Single substitutions in a nanobody directed against carbamate kinase

The target, bacterial carbamate kinase (possibly one domain of it): MKTLVVALGGNALLQRGEALTAENQYRNIASAVPALARLARSYRLAIVHGNGPQVGLLALQNLAWKEVEPYPLDVLVAESQGMIGYMLAQSLSAQPQMPPVTTVLTRIEVSPDDPAFLQPEKFIGPVYQPEEQEALEAAYGWQMKRDGKYLRRVVASPQPRKILDSEAIELLLKEGHVVICSGGGGVPVTEDGQGVKR

The starting nanobody (VHH): QVQLVESGGGLVQPGGSLRLSCAASGRNILFYYINWVRQPPGKGLEWVSGIRLILGATTYADSVEGRFTIIRDNDKKMVYLQMTSLKTEDTAVYYCARTDFWDPGNYYEGQGTQVTVSS

Computed backbone of the complex, before any changes:
């Protein structure tokens, strides 16, 4: 049986302009699930997905809670993998004759010198009005870029050198699991095992 | 459904001060960007100041920076505009307005409060 990797686009999780609620995310996931279930009958299926809206919301929630220093971005990416991976796994597992569905928290090794850290382009979170840019960048050290008429926060999306959890993913696929992995591109870590905070 | 109600306008002399209030009602107002806009006599709307409620970050038009302060009280669902060193060109109807965090095309404003700076 051949292995197929499916990348879920942003619209599979959240439509443009929708509030990021669990209900909206489950509804969008439900639309994608029948096709994924059909593919799982013919392939060893690995599913990867983005996390831009989700990780951006988590970051805002962290900034709003003043009692503690906000969690670094690598931890927030890991949180987004749990949030989205759970919703996907639950929705897929509900399909008739579905093989076991497993979400793997996935780390990637990246270079600390990756050019993406100098030129961040990954949009996260909601949109902002143009007049907010200077104040937000000054207060929080954000970088922001235009997304149409509005602004979004951008973060680095460094190139994976390898997937640290690949042996576990390959084993689960071989055992007939549908594997949800590499959420948000994977949690970036450097060669020495340090999480990427930015 | 979100409603915004402005108050605190009045007549003041140049150099005087006023504090405008914006009372917000509705659910989940923390996700809003609240701003003050004004309409001087015979002119169009002019943006004055804004605050992102969940973050507390503030912005000001150049014409009012240093003289006006936008202030939030999220517990009371209030936004204030503290105006000082008022000038005759600050005369306008002042509106409190908001845009949605996830759908910025949704724009709502209150009915306005008159500020008159007269000498």
């Amino acid at each position: 049986m051949k292995t197929l990797v499916v990348a879920l686009g942003g619209n599979a999780l959240l439509q443009r302009g929708e509030a990021l609620t669990a209900e909206n995310q489950y509804r969008n996931i439900a639309s994608a699930v029948p096709a994924l279930a059909r593919l799982a009958r013919s392939y060893r299926l690995a599913i990867v997905h983005g996390n831009g809206p989700q990780v951006g919301l988590l970051a805002l929630q962290n900034l709003a809670w003043k009692e503690v220093e906000p969690y670094p971005l690598d931890v927030l990416v890991a949180e987004s993998q749990g949030m989205i991976g759970y919703m996907l796994a639950q929705s897929l597992s509900a399909q008739p004759q579905m093989p076991p569905v497993t979400t793997v928290l996935t780390r990637i090794e990246v270079s600390p010198d990756d050019p993406a850290f100098l030129q961040p382009e990954k949009f996260i979170g909601p949109v902002y009005q143009p007049e907010e840019q200077e104040a937000l960048e000054a207060a929080y050290g954000w970088q922001m870029k235009r997304d149409g008429k509005y602004l979004r926060r951008v973060v680095a999306s460094p190139q994976p050198r390898k997937i640290l959890d690949s042996e576990a993913i390959e084993l689960l696929l071989k055992e007939g699991h549908v594997v949800i992995c590499s959420g948000g591109g994977g949690v970036p870590v450097t060669e020495d095992g340090q999480g990427v905070k930015r | 459904q979100v409603q915004l109600v402005e108050s605190g306008g009045g007549l003041v002399q140049p150099g005087g001060s006023l504090r405008l209030s914006c009372a917000a009602s509705g659910r989940n107002i923390l996700f809003y960007y609240i701003n003050w806009v004004r309409q001087p006599p015979g002119k169009g709307l002019e943006w004055v100041s804004g605050i992102r409620l969940i973050l507390g970050a503030t912005t000001y038009a150049d014409s009012v920076e240093g003289r006006f302060t936008i202030i939030r009280d999220n517990d009371k669902k209030m936004v204030y505009l503290q105006m000082t060193s008022l000038k005759t060109e600050d005369t306008a109807v002042y509106y409190c307005a908001r845009t949605d965090f996830w759908d910025p095309g949704n724009y709502y404003e209150g009915q306005g409060t008159q500020v008159t700076v007269s000498s």

The site on the target comprised a loop from Gly125 to Gln129, a helix running from Glu131 to Tyr140, a second helix bearing Leu57, Leu60 and Leu63, a loop around Ala19 and Leu20, and the strand residue Tyr150. Residues were numbered sequentially along each chain, not by an antibody scheme. All structures and binding outcomes were predicted by computation rather than measured. Each variant carried one substitution in the binder and was compared with the reference, the best design up to that point.

1. The first variant had phenylalanine in place of Trp102, which lay against target Ala19, Leu20, Leu57 and Pro126. Predicted affinity fell sharply. No reliable binding mode emerged, possibly because a single ring could not bridge the separate target segments that the larger indole reached.

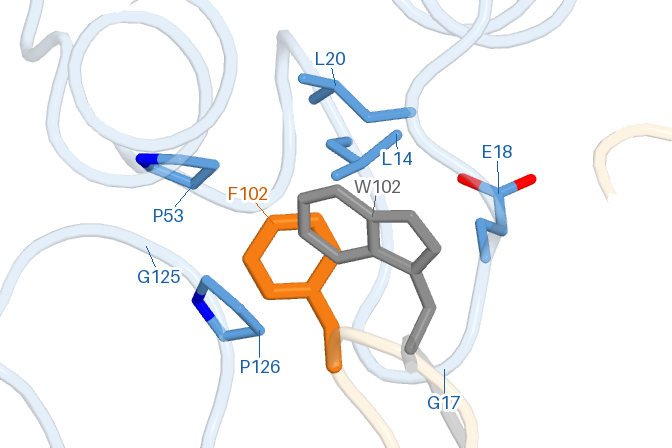
Phenylalanine (orange) in place of Trp102 (gray), with target residues in blue, including Leu20, Pro53 and Pro126. Dashes in these pictures mark polar contacts in a single prediction; the discussion ignores those that don't recur across predictions.

2. Phenylalanine was put in place of Leu55, which touched target Leu60, Leu63 and Tyr140 and made a backbone hydrogen bond to the last. Predicted binding was much weaker. The complex could not be modelled with confidence; a rigid ring may have fitted this hydrophobic patch less well than leucine.

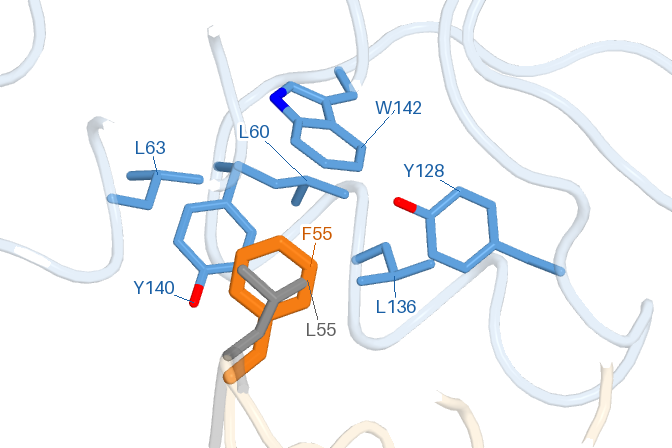
Phenylalanine in place of Leu55, among target Leu60, Leu63, Tyr140 and Trp142.

3. Isoleucine stood in place of Ala57, which only grazed target Ala135 and Leu136. Computed binding went up markedly, and the variant became the reference. Ile57 packed against both residues and target Tyr140, suggesting that it covered a nonpolar helix face largely beyond the reach of a methyl group.

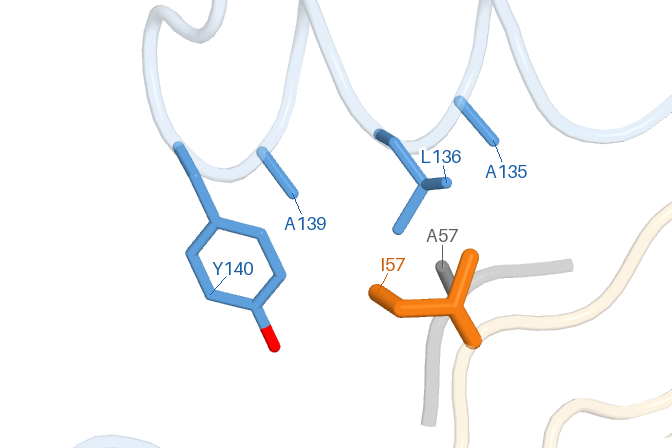
Isoleucine in place of Ala57, beside target Ala135, Leu136, Ala139 and Tyr140.

4. Isoleucine was introduced in place of Trp102, which now contacted target Glu18, Ala19, Leu20, Pro53, Gly125 and Pro126. The predicted effect was negative. Ile102 reached only target Gly17 and Glu18, and binder Phe101 left target Leu60. New contacts elsewhere, with target Gln129 and Tyr150, apparently did not make up for the broad surface of the indole.

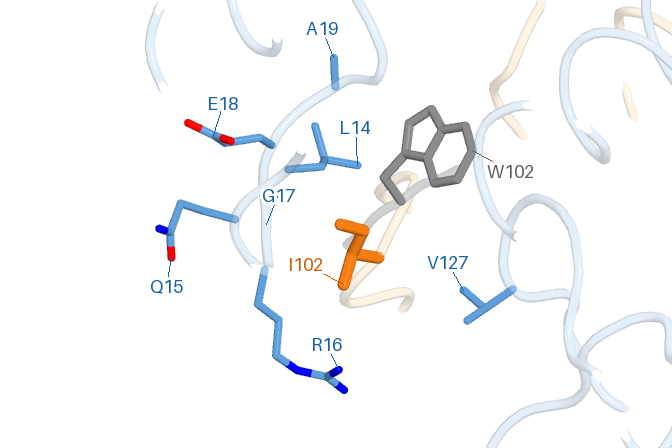
Isoleucine in place of Trp102, near target Gly17, Glu18 and Ala19.

5. This variant carried histidine in place of Arg52, which rested on target Tyr128 and formed a salt bridge with target Glu132. Computed binding went down steeply, and no dependable pose was obtained. Shorter and mostly uncharged, histidine probably could not maintain the salt bridge.

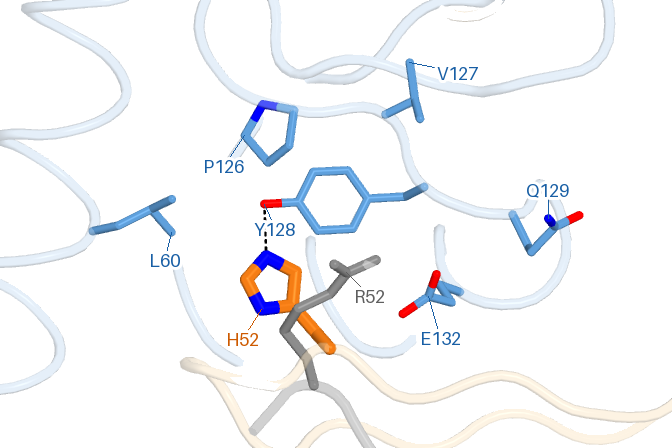
Histidine in place of Arg52, with target Val127, Tyr128 and Glu132.

6. Leucine was tried in place of Pro104, which contacted target Val127 and Tyr150. Predicted affinity fell. Leu104 kept only Tyr150, and although some contacts formed elsewhere, binder Trp102 lost target Ala19 and Leu20, and binder Phe101 lost target Leu60. Proline's restricted backbone may have held these neighbouring side chains in position.

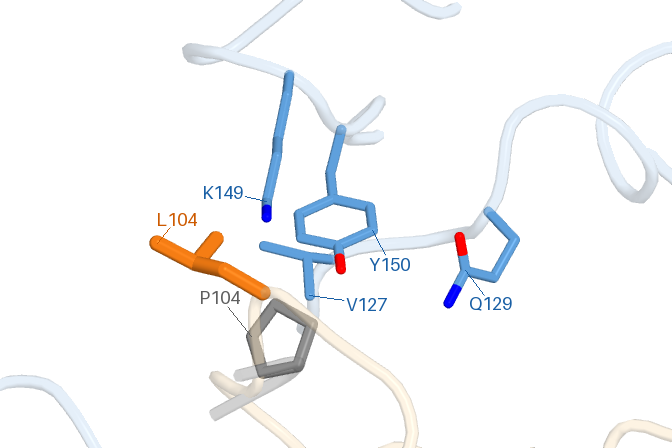
Leucine in place of Pro104, near target Val127, Lys149 and Tyr150.

7. Tyrosine was put in place of Phe31, which leaned on target Leu57. Predicted binding was stronger, and the substitution was carried forward. Tyr31 kept that contact, and binder Trp102 now touched target Leu57 too. The hydroxyl had no evident partner, so the gain may have come from adjusted packing nearby.

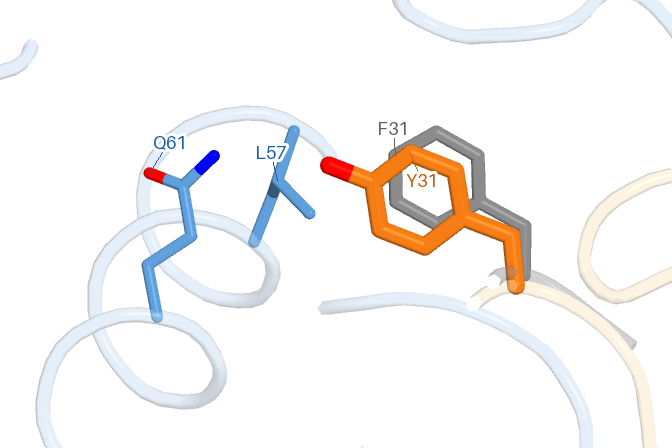
Tyrosine in place of Phe31, beside target Leu57 and Gln61.

8. Aspartate stood in place of Phe101, which touched target Leu60 and Pro126 and shared a main-chain hydrogen bond with target Val127. The substitution was expected to reduce affinity. Asp101 retained all but the Leu60 contact, while binder Tyr31 gained a hydrogen bond to target Gln61 and binder Trp102 lost target Glu18. A charge in nonpolar surroundings was the likely cost.

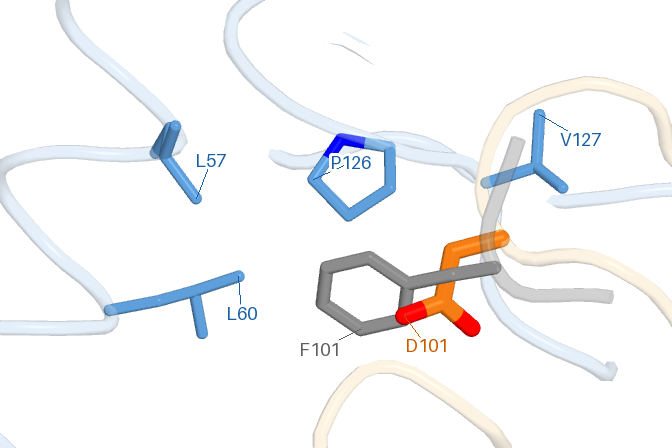
Aspartate in place of Phe101, with target Leu57, Leu60, Pro126 and Val127.

9. Isoleucine was introduced in place of Tyr33, which lay along target Gln129, Glu131 and Glu132 and hydrogen-bonded to Glu131. The predicted effect was strongly negative, and the binder could not be placed reliably. This polar patch probably needed the flat ring, the hydroxyl or both.

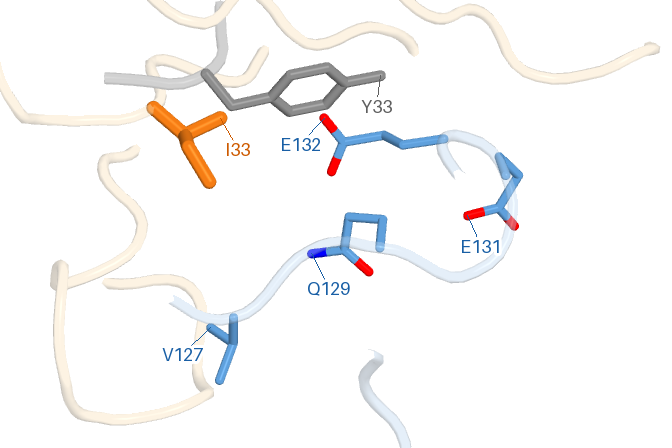
Isoleucine in place of Tyr33, near target Gln129, Glu131 and Glu132.

10. The next variant had isoleucine in place of Phe101, still in contact with target Leu60, Pro126 and the Val127 backbone. Predicted affinity rose, giving a new reference. Like aspartate, Ile101 gave up only Leu60, so that contact appeared dispensable. Binder Tyr31 reached target Ala19 and hydrogen-bonded to the target backbone at Leu20, as binder Arg52 did at Val127, although links to target Gln129 and Glu18 were lost. A smaller side chain that remained nonpolar may have let its neighbours settle closer.

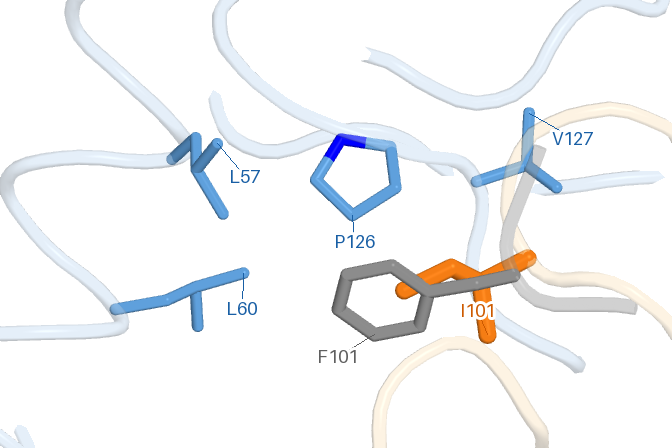
Isoleucine in place of Phe101, with target Leu57, Leu60, Pro126 and Val127.

11. Tyrosine was tried in place of Ile101, which touched target Pro126 and bonded to the backbone of target Val127. Predicted binding was far weaker. Tyr101 kept both interactions and added target Ala19 and a hydrogen bond to the Leu20 backbone, the very contacts that binder Tyr31 lost as it bonded to target Gln61 instead. The two tyrosines seemed to compete, although this exchange hardly explained so large a drop.

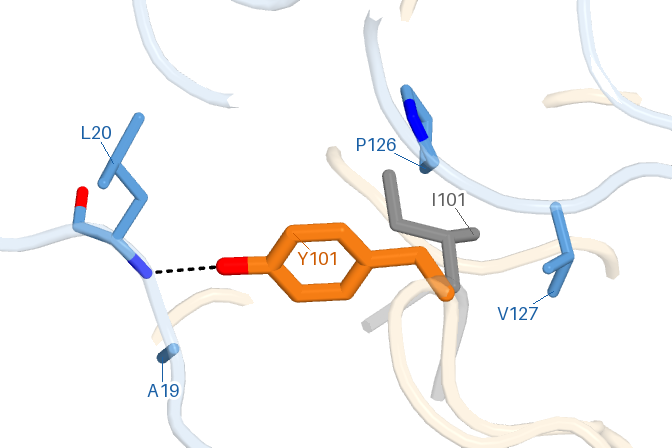
Tyrosine in place of Ile101, among target Ala19, Leu20, Pro126 and Val127.

12. Tyrosine was put in place of Arg52, which now engaged the target's Val127 backbone as well as Tyr128 and Glu132. Predicted affinity fell greatly, leaving the orientation of the binder uncertain. A neutral ring presumably could not reproduce arginine's combination of salt bridge and hydrogen bond.

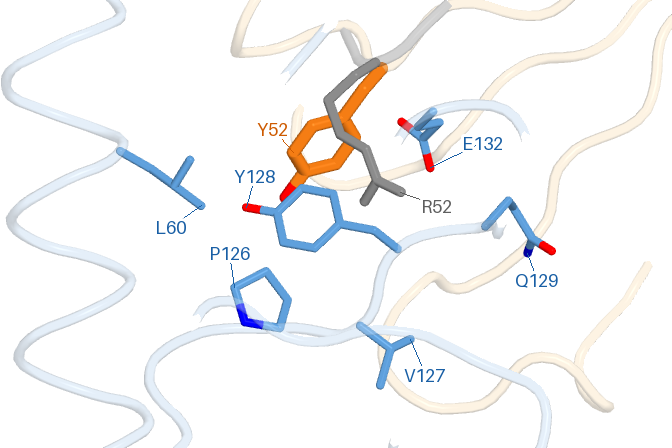
Tyrosine in place of Arg52, laid onto the reference pose, with target Val127, Tyr128 and Glu132.

13. Lysine stood in place of Arg52, the partner of target Val127, Tyr128 and Glu132. Computed binding went down sharply, with no convincing complex. Since lysine preserved the positive charge, the position probably depended on the reach and multiple hydrogen-bond donors of the guanidinium group.

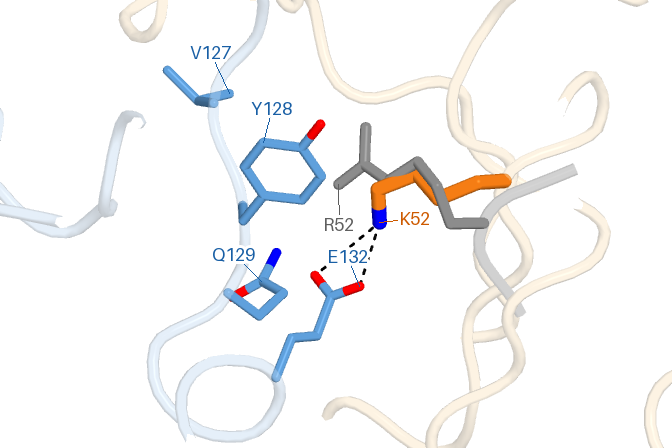
Lysine in place of Arg52, near target Val127, Tyr128, Gln129 and Glu132.

14. Arginine was introduced in place of Thr59, which lay at the margin of target Glu131 and Glu132. This was expected to reduce affinity substantially. Arg59 packed against Glu132 without forming a salt bridge, while binder Tyr33 lost its hydrogen bond to target Glu131 and its packing with Gln129 and Glu132. The long side chain had probably crowded the tyrosine aside.

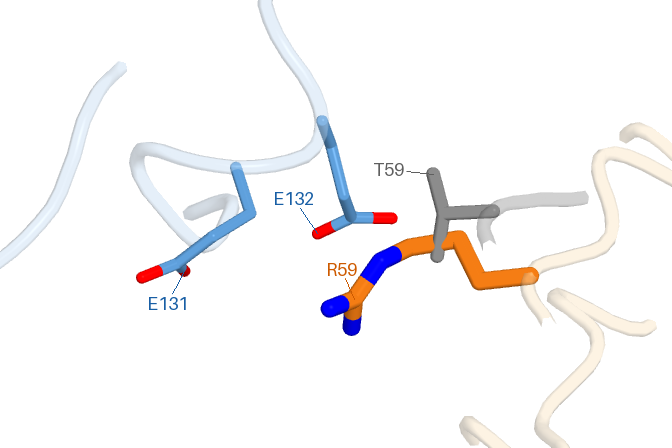
Arginine in place of Thr59, beside target Glu131 and Glu132.

15. This variant carried serine in place of Thr58, which made only glancing contact with target Ala135. Predicted binding was essentially unchanged, and the reference was retained. Ser58 was equally peripheral, so the missing methyl group seemed to matter little.

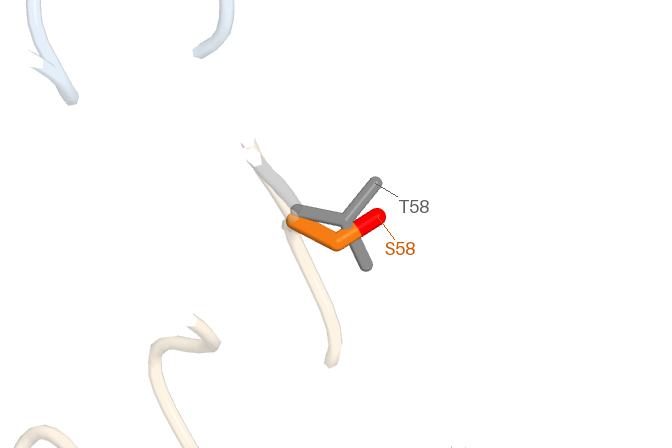
Serine in place of Thr58, with no target residue near enough to be drawn.

16. Phenylalanine was again put in place of Trp102, which in this reference touched target Ala19, Leu20, Pro53, Leu57, Gly125 and Pro126. The predicted effect was negative. Phe102 held only Leu57 and Pro126; binder Tyr31 also lost target Ala19 and Leu20, and binder Ile57 lost target Ala135. The smaller ring again appeared unable to span the site, although the substitutions retained since the first variant may have softened the loss.

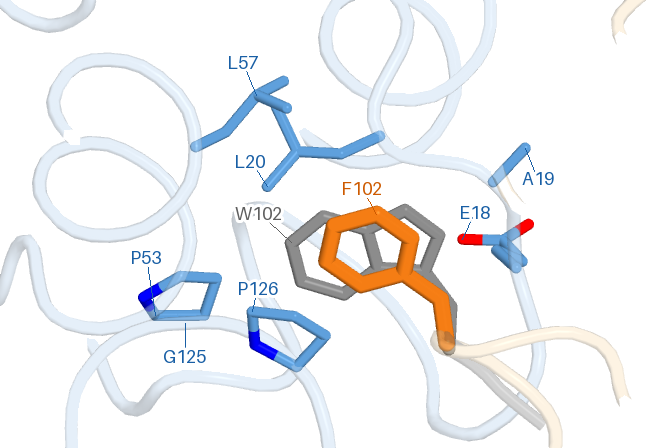
Phenylalanine in place of Trp102, among target Ala19, Leu20, Pro53, Leu57 and Pro126.

The best design overall was variant 10, combining tyrosine in place of Phe31, isoleucine in place of Ala57 and isoleucine in place of Phe101. Its predicted binding was much stronger than that of the starting nanobody, and its interface was modelled with confidence.

Its sequence was: QVQLVESGGGLVQPGGSLRLSCAASGRNILYYYINWVRQPPGKGLEWVSGIRLILGITTYADSVEGRFTIIRDNDKKMVYLQMTSLKTEDTAVYYCARTDIWDPGNYYEGQGTQVTVSS

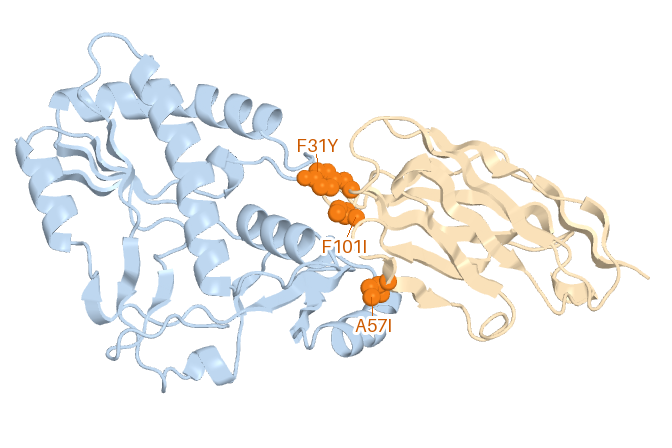
The final complex, with the target in pale blue, the binder in pale orange and the side chains that differ from the start as orange spheres.

Taken together, the predictions favored a binder with closely fitted hydrophobic side chains around a polar centre. At that centre, binder Arg52 engaged target Glu132, Tyr128 and the Val127 backbone, and binder Tyr33 hydrogen-bonded to target Glu131. On the target's helices, the preferred binder residues were aliphatic: leucine at 55 against Leu60, Leu63 and Tyr140, and isoleucine at 57 against Ala135, Leu136 and Tyr140. Toward the target's loops, the predictions favored tryptophan at 102 to span from Leu20 to Pro126, tyrosine at 31 to bond with the Leu20 backbone, a compact nonpolar residue at 101 and proline at 104.

The predictions disfavored smaller side chains at binder position 102, phenylalanine at 55, isoleucine at 33, leucine at 104, aspartate or tyrosine at 101, and every replacement tried for Arg52. Opposite charge alone did not appear to satisfy the target's glutamates, since lysine at 52 and arginine at 59 both lowered predicted affinity sharply.